# Mutating a helical minibinder against a ParB/Sulfiredoxin domain protein

## The starting design

The starting design was a three-helix minibinder of 63 residues, set against a ParB/Sulfiredoxin domain-containing protein from the Parcubacteria group.

Target sequence: MKKNNIKQYKNYIKSPQHWKDMFNKFYCWQSKDKVPIKKIKIDRKLFIFDNILDKKAVFYMVANFSKDIWMPITVNEDYYLLDGQHRLEVAKAFGLSYIDVIIEDRSKIAFSNKLVKFKEVLMEDLINL

Starting binder sequence: MKEDFEILIFVLREINKKMGDSEEFEKLIKKLEKLFEKGDEEEKFEVVRKALSLVAYYMSKLQ

Backbone model:
């Protein structure tokens, strides 16, 4: 029986490569390293989550940078930001010129009827807690 | 695939700590663990995808 190493997990999940591998494995989305931050475009209508930039959260993340879990930002193929607005602002606040991205590709995932039904059960279970 | 799931569960528990250790959030995590344990390979894969989407959602809220 293998022991879980919490310290090893904490170090692993701080790596952007870990998250890139997860999204590639489970969603078939590709990643790209060292994308110039000035290449990232913003159209709030495209955000996956309807989050408003919270400057207090940005300050908190900057102050606690080494303690937080990092996930790369998510963009579409035209480099419009889909998710990670606070992470992008933190990167800018640290003076970074480049950022790693995960590129969403909605054409890569097809669900079988079995998986669609299973996904619906998961949603109902979450609601009926 | 099990190691990926265990990492996502660890992250969800860390998220819950930052959100105030909600009992409802812990029940969600335990439900995911139960569904993963009981699921066949396709169902396990879908549970992992759901866990990843939940991590992304809550990371967006915290970051």
């Amino acid at each position: 029986m293998k022991k879980n190493n919490i310290k090893q997990y904490k170090n692993y999940i701080k790596s952007p490569q870990h998250w890139k591998d997860m999204f590639n494995k489970f969603y078939c989305w590709q990643s790209k390293d060292k994308v110039p931050i000035k290449k990232i475009k913003i159209d709030r209508k495209l955000f996956i989550f309807d989050n408003i930039l919270d400057k207090k959260a940005v300050f908190y993340m900057v102050a606690n940078f080494s303690k937080d879990i990092w996930m790369p930002i998510t963009v579409n193929e035209d480099y419009y930001l889909l998710d990670g607005q606070h992470r992008l602002e933190v990167a800018k606040a640290f003076g970074l010129s480049y950022i790693d991205v995960i590129i969403e590709d909605r054409s890569k995932i097809a669900f079988s009827n079995k998986l669609v039904k299973f996904k619906e059960v998961l949603m109902e279970d979450l609601i009926n807690l | 695939m099990k190691e990926d799931f265990e990492i996502l569960i660890f992250v969800l528990r860390e998220i819950n700590k930052k959100m105030g250790d909600s009992e409802e959030f812990e029940k969600l995590i335990k439900k995911l663990e139960k569904l993963f344990e009981k699921g066949d390979e396709e169902e396990k894969f879908e549970v992992v995808r759901k866990a990843l989407s939940l991590v992304a959602y809550y990371m967006s809220k915290l970051q």

All structures and outcomes described here came from computational prediction and assessment of the interface, not from measurement.

The binder's first helix lay along target Y9, Y12 and I13, and joined the third helix in covering a hydrophobic patch around target W19, M22 and F26. The second and third helices met the target's C-terminal stretch, from L115 to L129, while the binder's own C-terminal end reached target F49, D83, H86 and R87. Each candidate carried one or more binder mutations and was compared with the running best, initially this design.

## L8I/E14K/E46S

Binder L8 rested on target W19 and M22, E14 had no lasting partner, and E46 lay against target L115, F118 and K119. When L8I/E14K/E46S was introduced, predicted binding declined. The pose shifted, I8 kept only M22, and S46 lost touch with the target, although K14 hydrogen-bonded to target S66. Lost packing was a plausible cause, but no single mutation could be blamed.

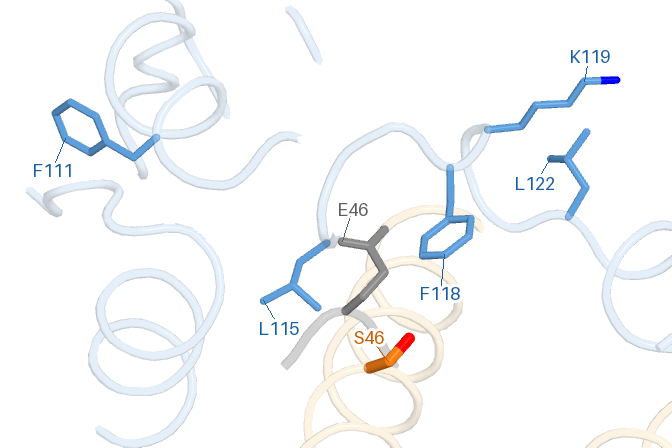
E46S near target L115, F118 and K119, with the old side chain gray, the new one orange and target residues blue. The close-ups each come from a single predicted structure, whose polar contacts are dashed; a bond that most other predictions lack is treated as absent in the text.

## A56D

Binder A56, in the third helix, only grazed target F23, F49, M71 and D83. Swapping in A56D gave a far weaker predicted binder, which could not be placed reliably on the target. The new carboxylate probably suited neither the hydrophobic neighbors nor the like charge of D83.

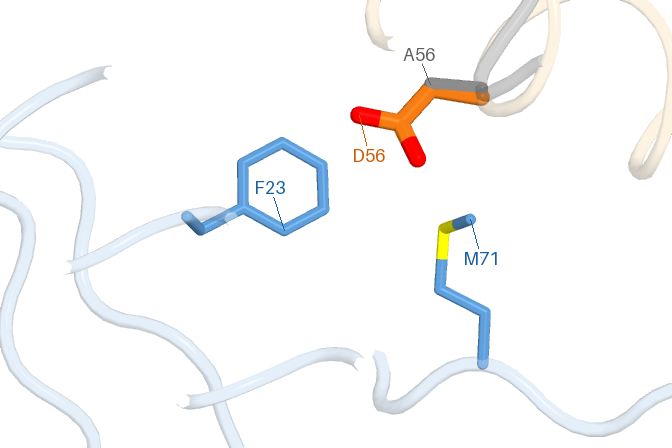
A56D overlaid on the earlier pose, with target F23 and M71.

## E14S

Binder E14, in the first helix, made no persistent contact. For E14S, predicted affinity was lower than that of the running best. Serine found no partner either, and the helix lost contacts with target Y9, K10 and I13. The effect was presumably indirect, perhaps reflecting serine's weaker tendency to form helices.

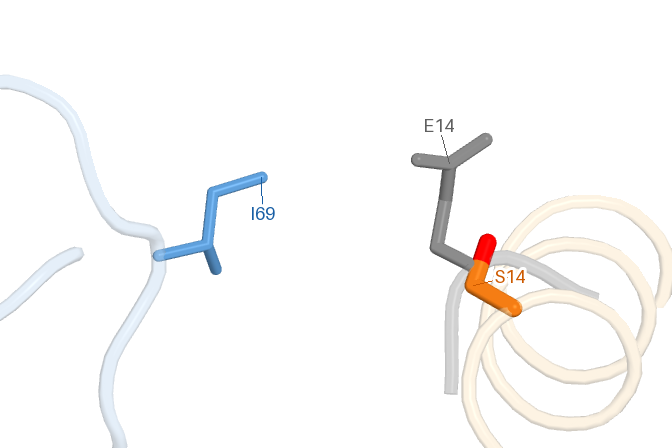
E14S near target I69.

## L8R

Binder L8 sat against target W19 and M22. When L8R was introduced, predicted binding fell sharply, and no dependable pose emerged. A long, charged side chain would likely be costly to bury on this hydrophobic patch.

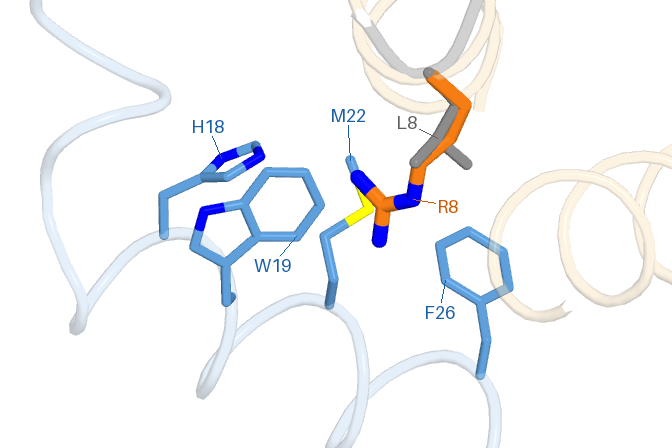
L8R overlaid on the earlier pose, with target H18, W19, M22 and F26.

## R49N

Binder R49, in the third helix, lay across target F26 and Y27, with its backbone hydrogen-bonded to Y27. Swapping in R49N produced a much weaker predicted binder with an uncertain placement. Asparagine was probably too short to cover the aromatic rings as arginine had.

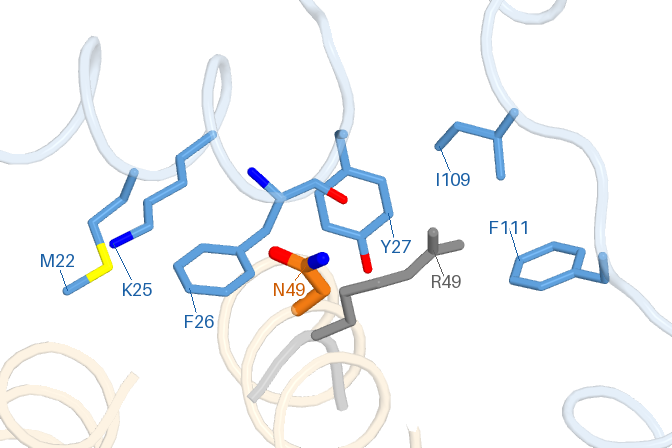
R49N overlaid on the earlier pose, with target F26 and Y27.

## L8A

This candidate shortened binder L8, the leucine touching target W19 and M22. Its predicted affinity was far below that of the running best, and the complex could not be modelled with confidence. Since alanine adds no charge, the result suggested that leucine's hydrophobic bulk itself mattered.

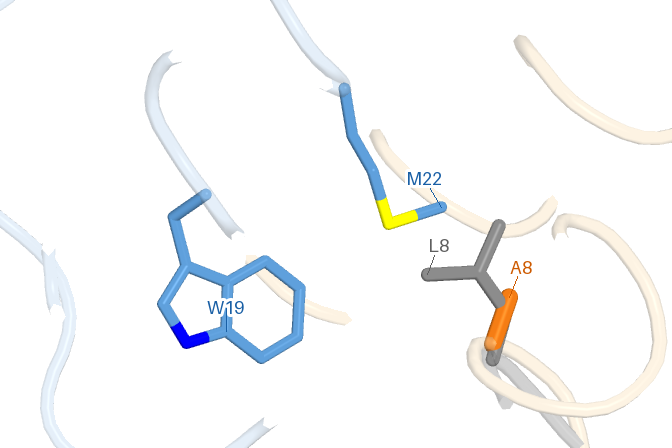
L8A beside target W19 and M22.

## K18V/E42L/S60V

Binder K18 and E42 formed salt bridges with target D68 and K114, respectively, and E42 also touched target L115. Binder S60 met target F49 and hydrogen-bonded to N51 and D83. When K18V/E42L/S60V was introduced, predicted binding dropped steeply, leaving no trustworthy pose. The hydrophobic replacements could not make those polar side-chain bonds, though which loss mattered most was unresolved.

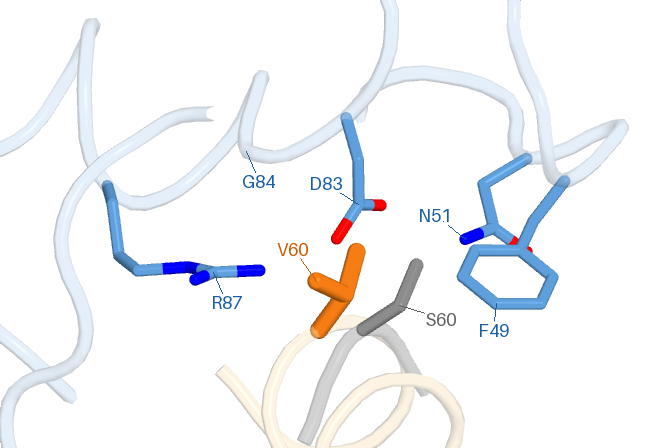
S60V overlaid on the earlier pose, with target F49, N51 and D83.

## M1Q/F45L/A56V

Binder M1 and F45 both touched target F26, while A56 brushed target F23 and its neighbors. Swapping in M1Q/F45L/A56V left predicted binding about level, and the running best was kept. Q1 disengaged, L45 still reached F26, and V56 settled against F23. Gains and losses, including several elsewhere on the interface, may have cancelled.

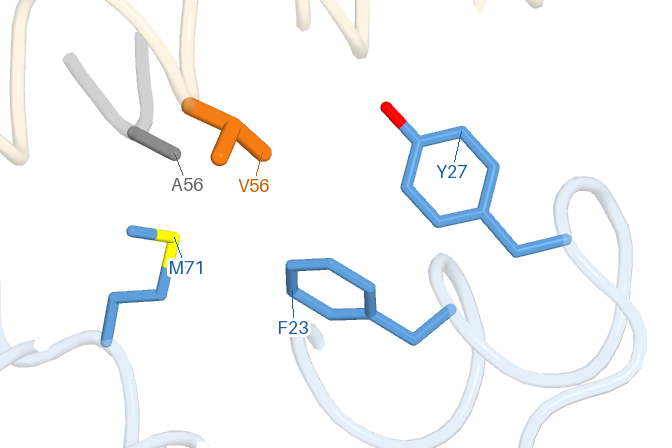
A56V among target F23, Y27 and M71.

## A56K

Binder A56 stood just within reach of target F23, F49, M71 and D83. For A56K, predicted affinity was higher, and this candidate became the running best. The lysine ran along target F23 and W29 and formed salt bridges with target D83 and E104. It apparently matched a site with hydrophobic walls and an acidic end, where aspartate had offered the opposite charge.

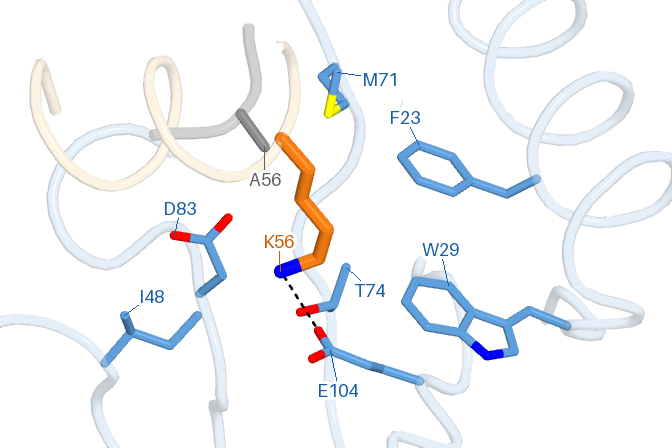
A56K with target F23, W29, D83 and E104.

## E46Q

In the new running best, binder E46 had no consistent target contact. When E46Q was introduced, predicted binding declined greatly. The binder adopted a different pose, with Q46 hydrogen-bonded to the backbone of target I48. The local contacts did not explain why so conservative a mutation moved it.

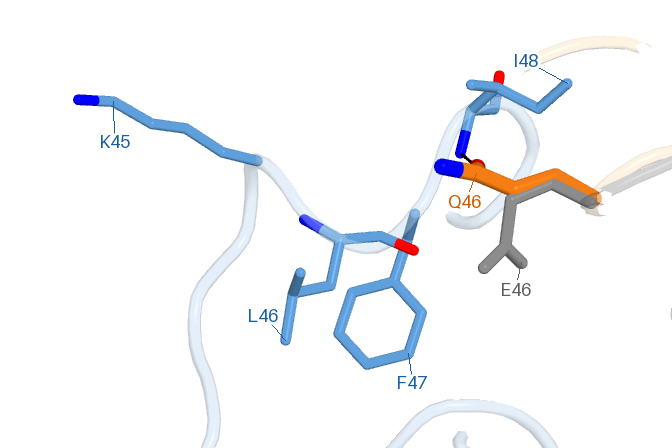
E46Q near target F47 and I48, with the old binder overlaid on the new pose.

## K50R

Binder K50, in the third helix, made only glancing contact with target M123 at this stage. Swapping in K50R gave a far weaker predicted binder without a settled pose. Charge was preserved, so the broader guanidinium group may have fitted poorly, although the sparse contacts gave little evidence.

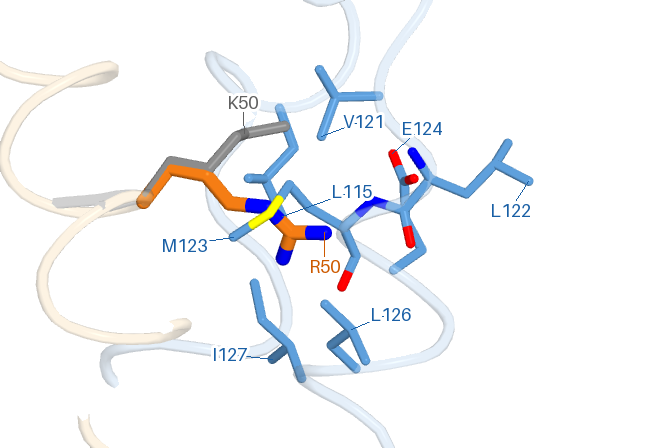
K50R overlaid on the earlier pose, with target L122, M123 and L126.

## D4Q/R13Y/V55R

Binder D4 touched target M22 and F26 and paired with the charge of target K25. Binder R13 had no regular partner, and V55 rested on target W19. For D4Q/R13Y/V55R, predicted affinity was much lower, and the binding mode was unresolved. Removing the salt bridge or placing a charge against W19 could each have contributed.

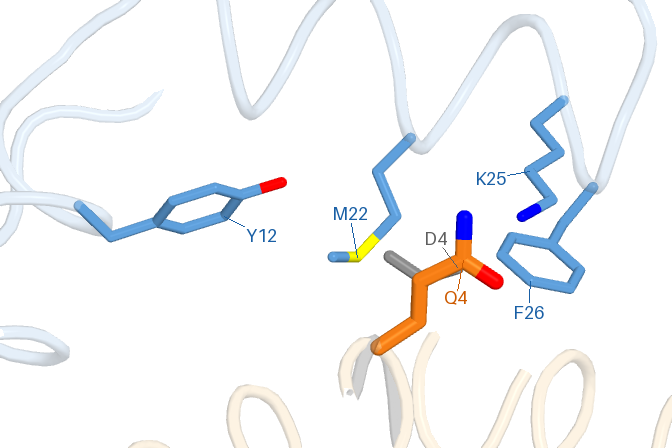
D4Q overlaid on the earlier pose, with target M22, K25 and F26.

## K56L

Binder K56 lay along target F23 and W29 and formed salt bridges with D83 and E104. When K56L was introduced, predicted binding weakened greatly. Leucine kept the aromatic contacts but lost the salt bridges, and in the shifted pose binder R49 lost its hydrogen bonds to target F26 and Y27. This implied that lysine's advantage depended on its charge as well as its packing.

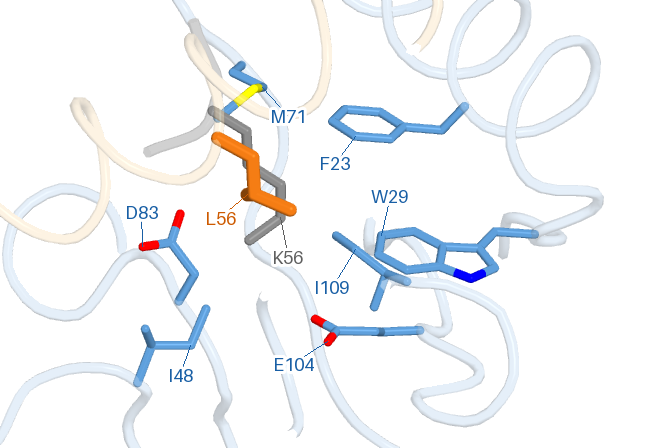
K56L with target F23, W29, D83 and E104.

## E14Q/R49K/Q63L

Binder E14 skimmed target I69, R49 both covered and hydrogen-bonded to target F26 and Y27, and the terminal Q63 hydrogen-bonded to target H86 and R87. Swapping in E14Q/R49K/Q63L gave a weaker predicted binder. The pose shifted, Q14 had no partner, and K49 lost the packing against Y27 and the bond to F26's backbone. L63 touched target M61 and R87 but could hydrogen-bond only through its backbone. These losses may have been responsible, though their shares could not be separated.

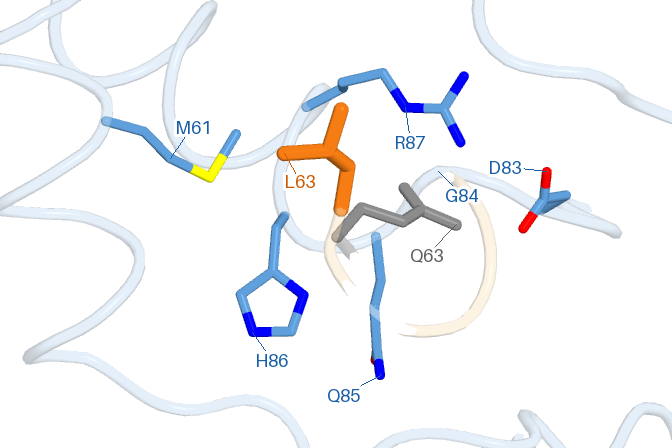
Q63L with target M61, H86 and R87.

## V11A/L35Y/E46Q

Binder V11 contacted target I13, W19 and I69, L35 in the second helix touched target F118, and E46 was unengaged. For V11A/L35Y/E46Q, predicted affinity was higher, and all these mutations joined A56K in the running best. Y35 lay against target L122 and D125 and hydrogen-bonded to D125, Q46 met target L115 and F118, and A11 kept only faint contact with valine's former partners.

A closer fit to the target's C-terminal stretch was a plausible reason, but no mutation could be credited individually. E46Q alone had fared far worse on the same background, so its effect evidently depended on the accompanying mutations.

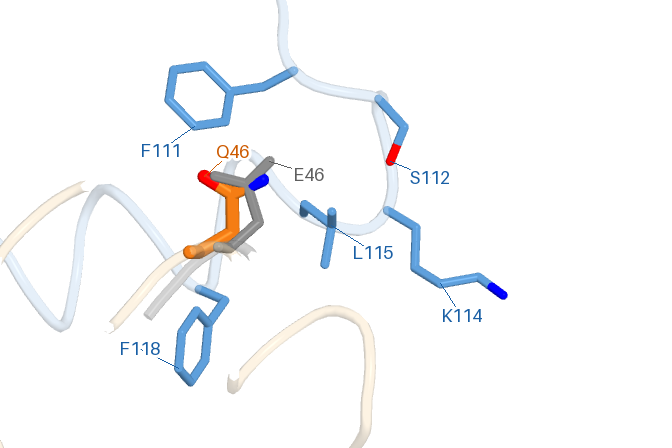
E46Q near target L115 and F118.

## I7L

Binder I7, in the first helix, leaned on target Y9 and Y12. When I7L was introduced, predicted binding held steady, and the mutation was not retained. Leucine touched the same tyrosines, suggesting that this surface accepted either aliphatic shape.

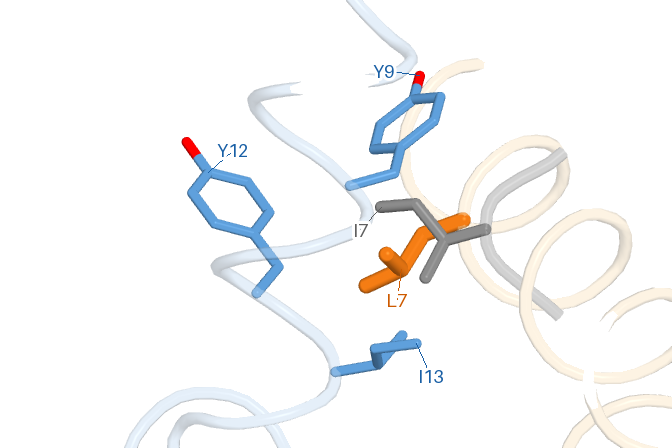
I7L beside target Y9, Y12 and I13.

## E43D

Binder E43, early in the third helix, touched target F118. Swapping in E43D left a binder predicted to bind much like the running best, which stayed unchanged. The shorter aspartate lost that contact, and binder Q46 and V47 also lost theirs with this part of the target. These particular contacts therefore seemed to contribute little.

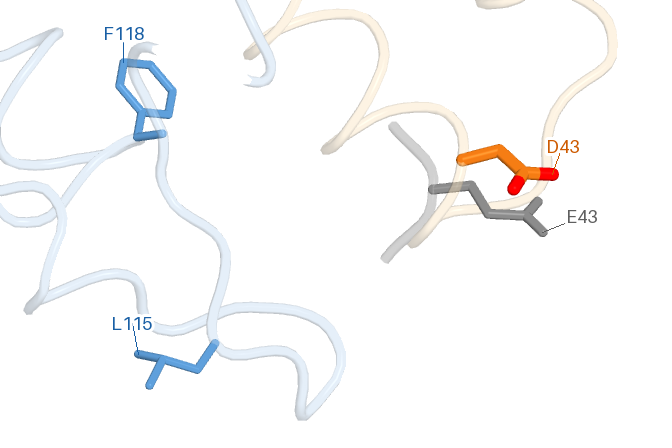
E43D near target L115 and F118.

## V48W

Binder V48, in the third helix, sat against target F26. For V48W, predicted affinity was far lower, and no credible pose was found. The indole ring was probably too large for a space already shared with binder F45 and R49.

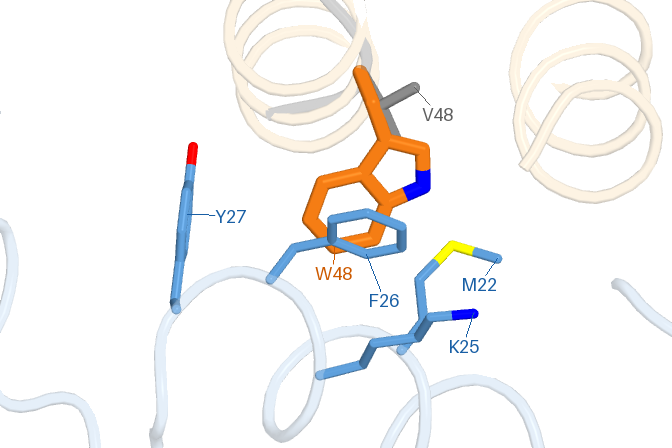
V48W overlaid on the earlier pose, with target M22, F26 and Y27.

## E3G/L8Y/Y35D

Binder E3 lightly touched target Y9, L8 rested on target W19 and M22, and Y35 met target L122 and hydrogen-bonded to D125. When E3G/L8Y/Y35D was introduced, predicted binding fell markedly, and the binder's position became uncertain. Glycine may have loosened the first helix, tyrosine crowded the hydrophobic patch, or aspartate repelled D125; the candidate could not distinguish these.

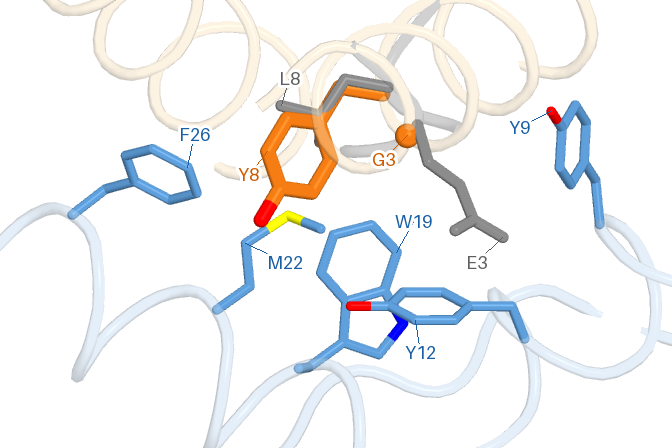
L8Y and E3G overlaid on the earlier pose, with target Y9, W19 and M22.

## The final design

The best design overall carried V11A/L35Y/E46Q/A56K. It was predicted to bind far better than the starting design, with a confidently modelled interface.

Final binder sequence: MKEDFEILIFALREINKKMGDSEEFEKLIKKLEKYFEKGDEEEKFQVVRKALSLVKYYMSKLQ

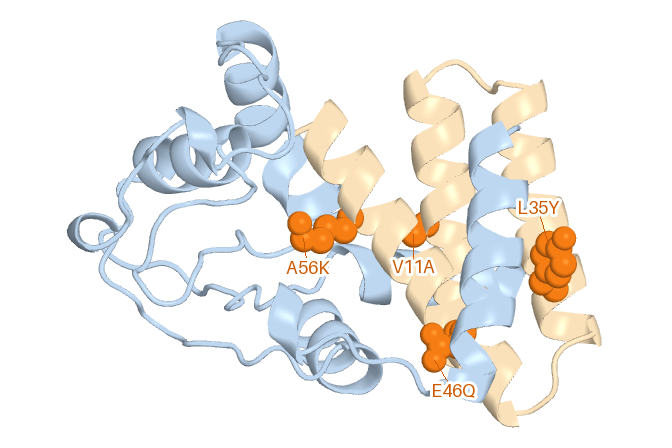
The final complex, with the target pale blue, the binder pale orange and side chains that differ from the start as orange spheres.

## What the target wants from a binder

The predictions favored close-fitting hydrophobic side chains over target W19, M22 and F26, supplied by binder L8, V48, L52 and V55. Every candidate that replaced L8 fared worse, and tryptophan was poorly tolerated at position 48. Arginine was preferred at 49, probably because it could both cover target F26 and Y27 and hydrogen-bond there.

The clearest gain came from lysine at binder position 56, which spanned target F23 and W29 to reach D83 and E104. The models disfavored both an acid and a plain leucine in its place. Along the target's C-terminal stretch they favored lysine over arginine at binder position 50, while Y35 and Q46 were supported only as a set with A11.

Binder positions 7 and 43 accepted conservative mutations, whereas serine was unfavorable at 14 despite the lack of direct contact. The predictions also favored keeping the polar contacts of binder D4, K18, S60 and Q63, although these were mutated only in combinations. Overall, they argued against stripping those polar groups, and against putting charge on the hydrophobic patch or greatly changing side-chain size within it.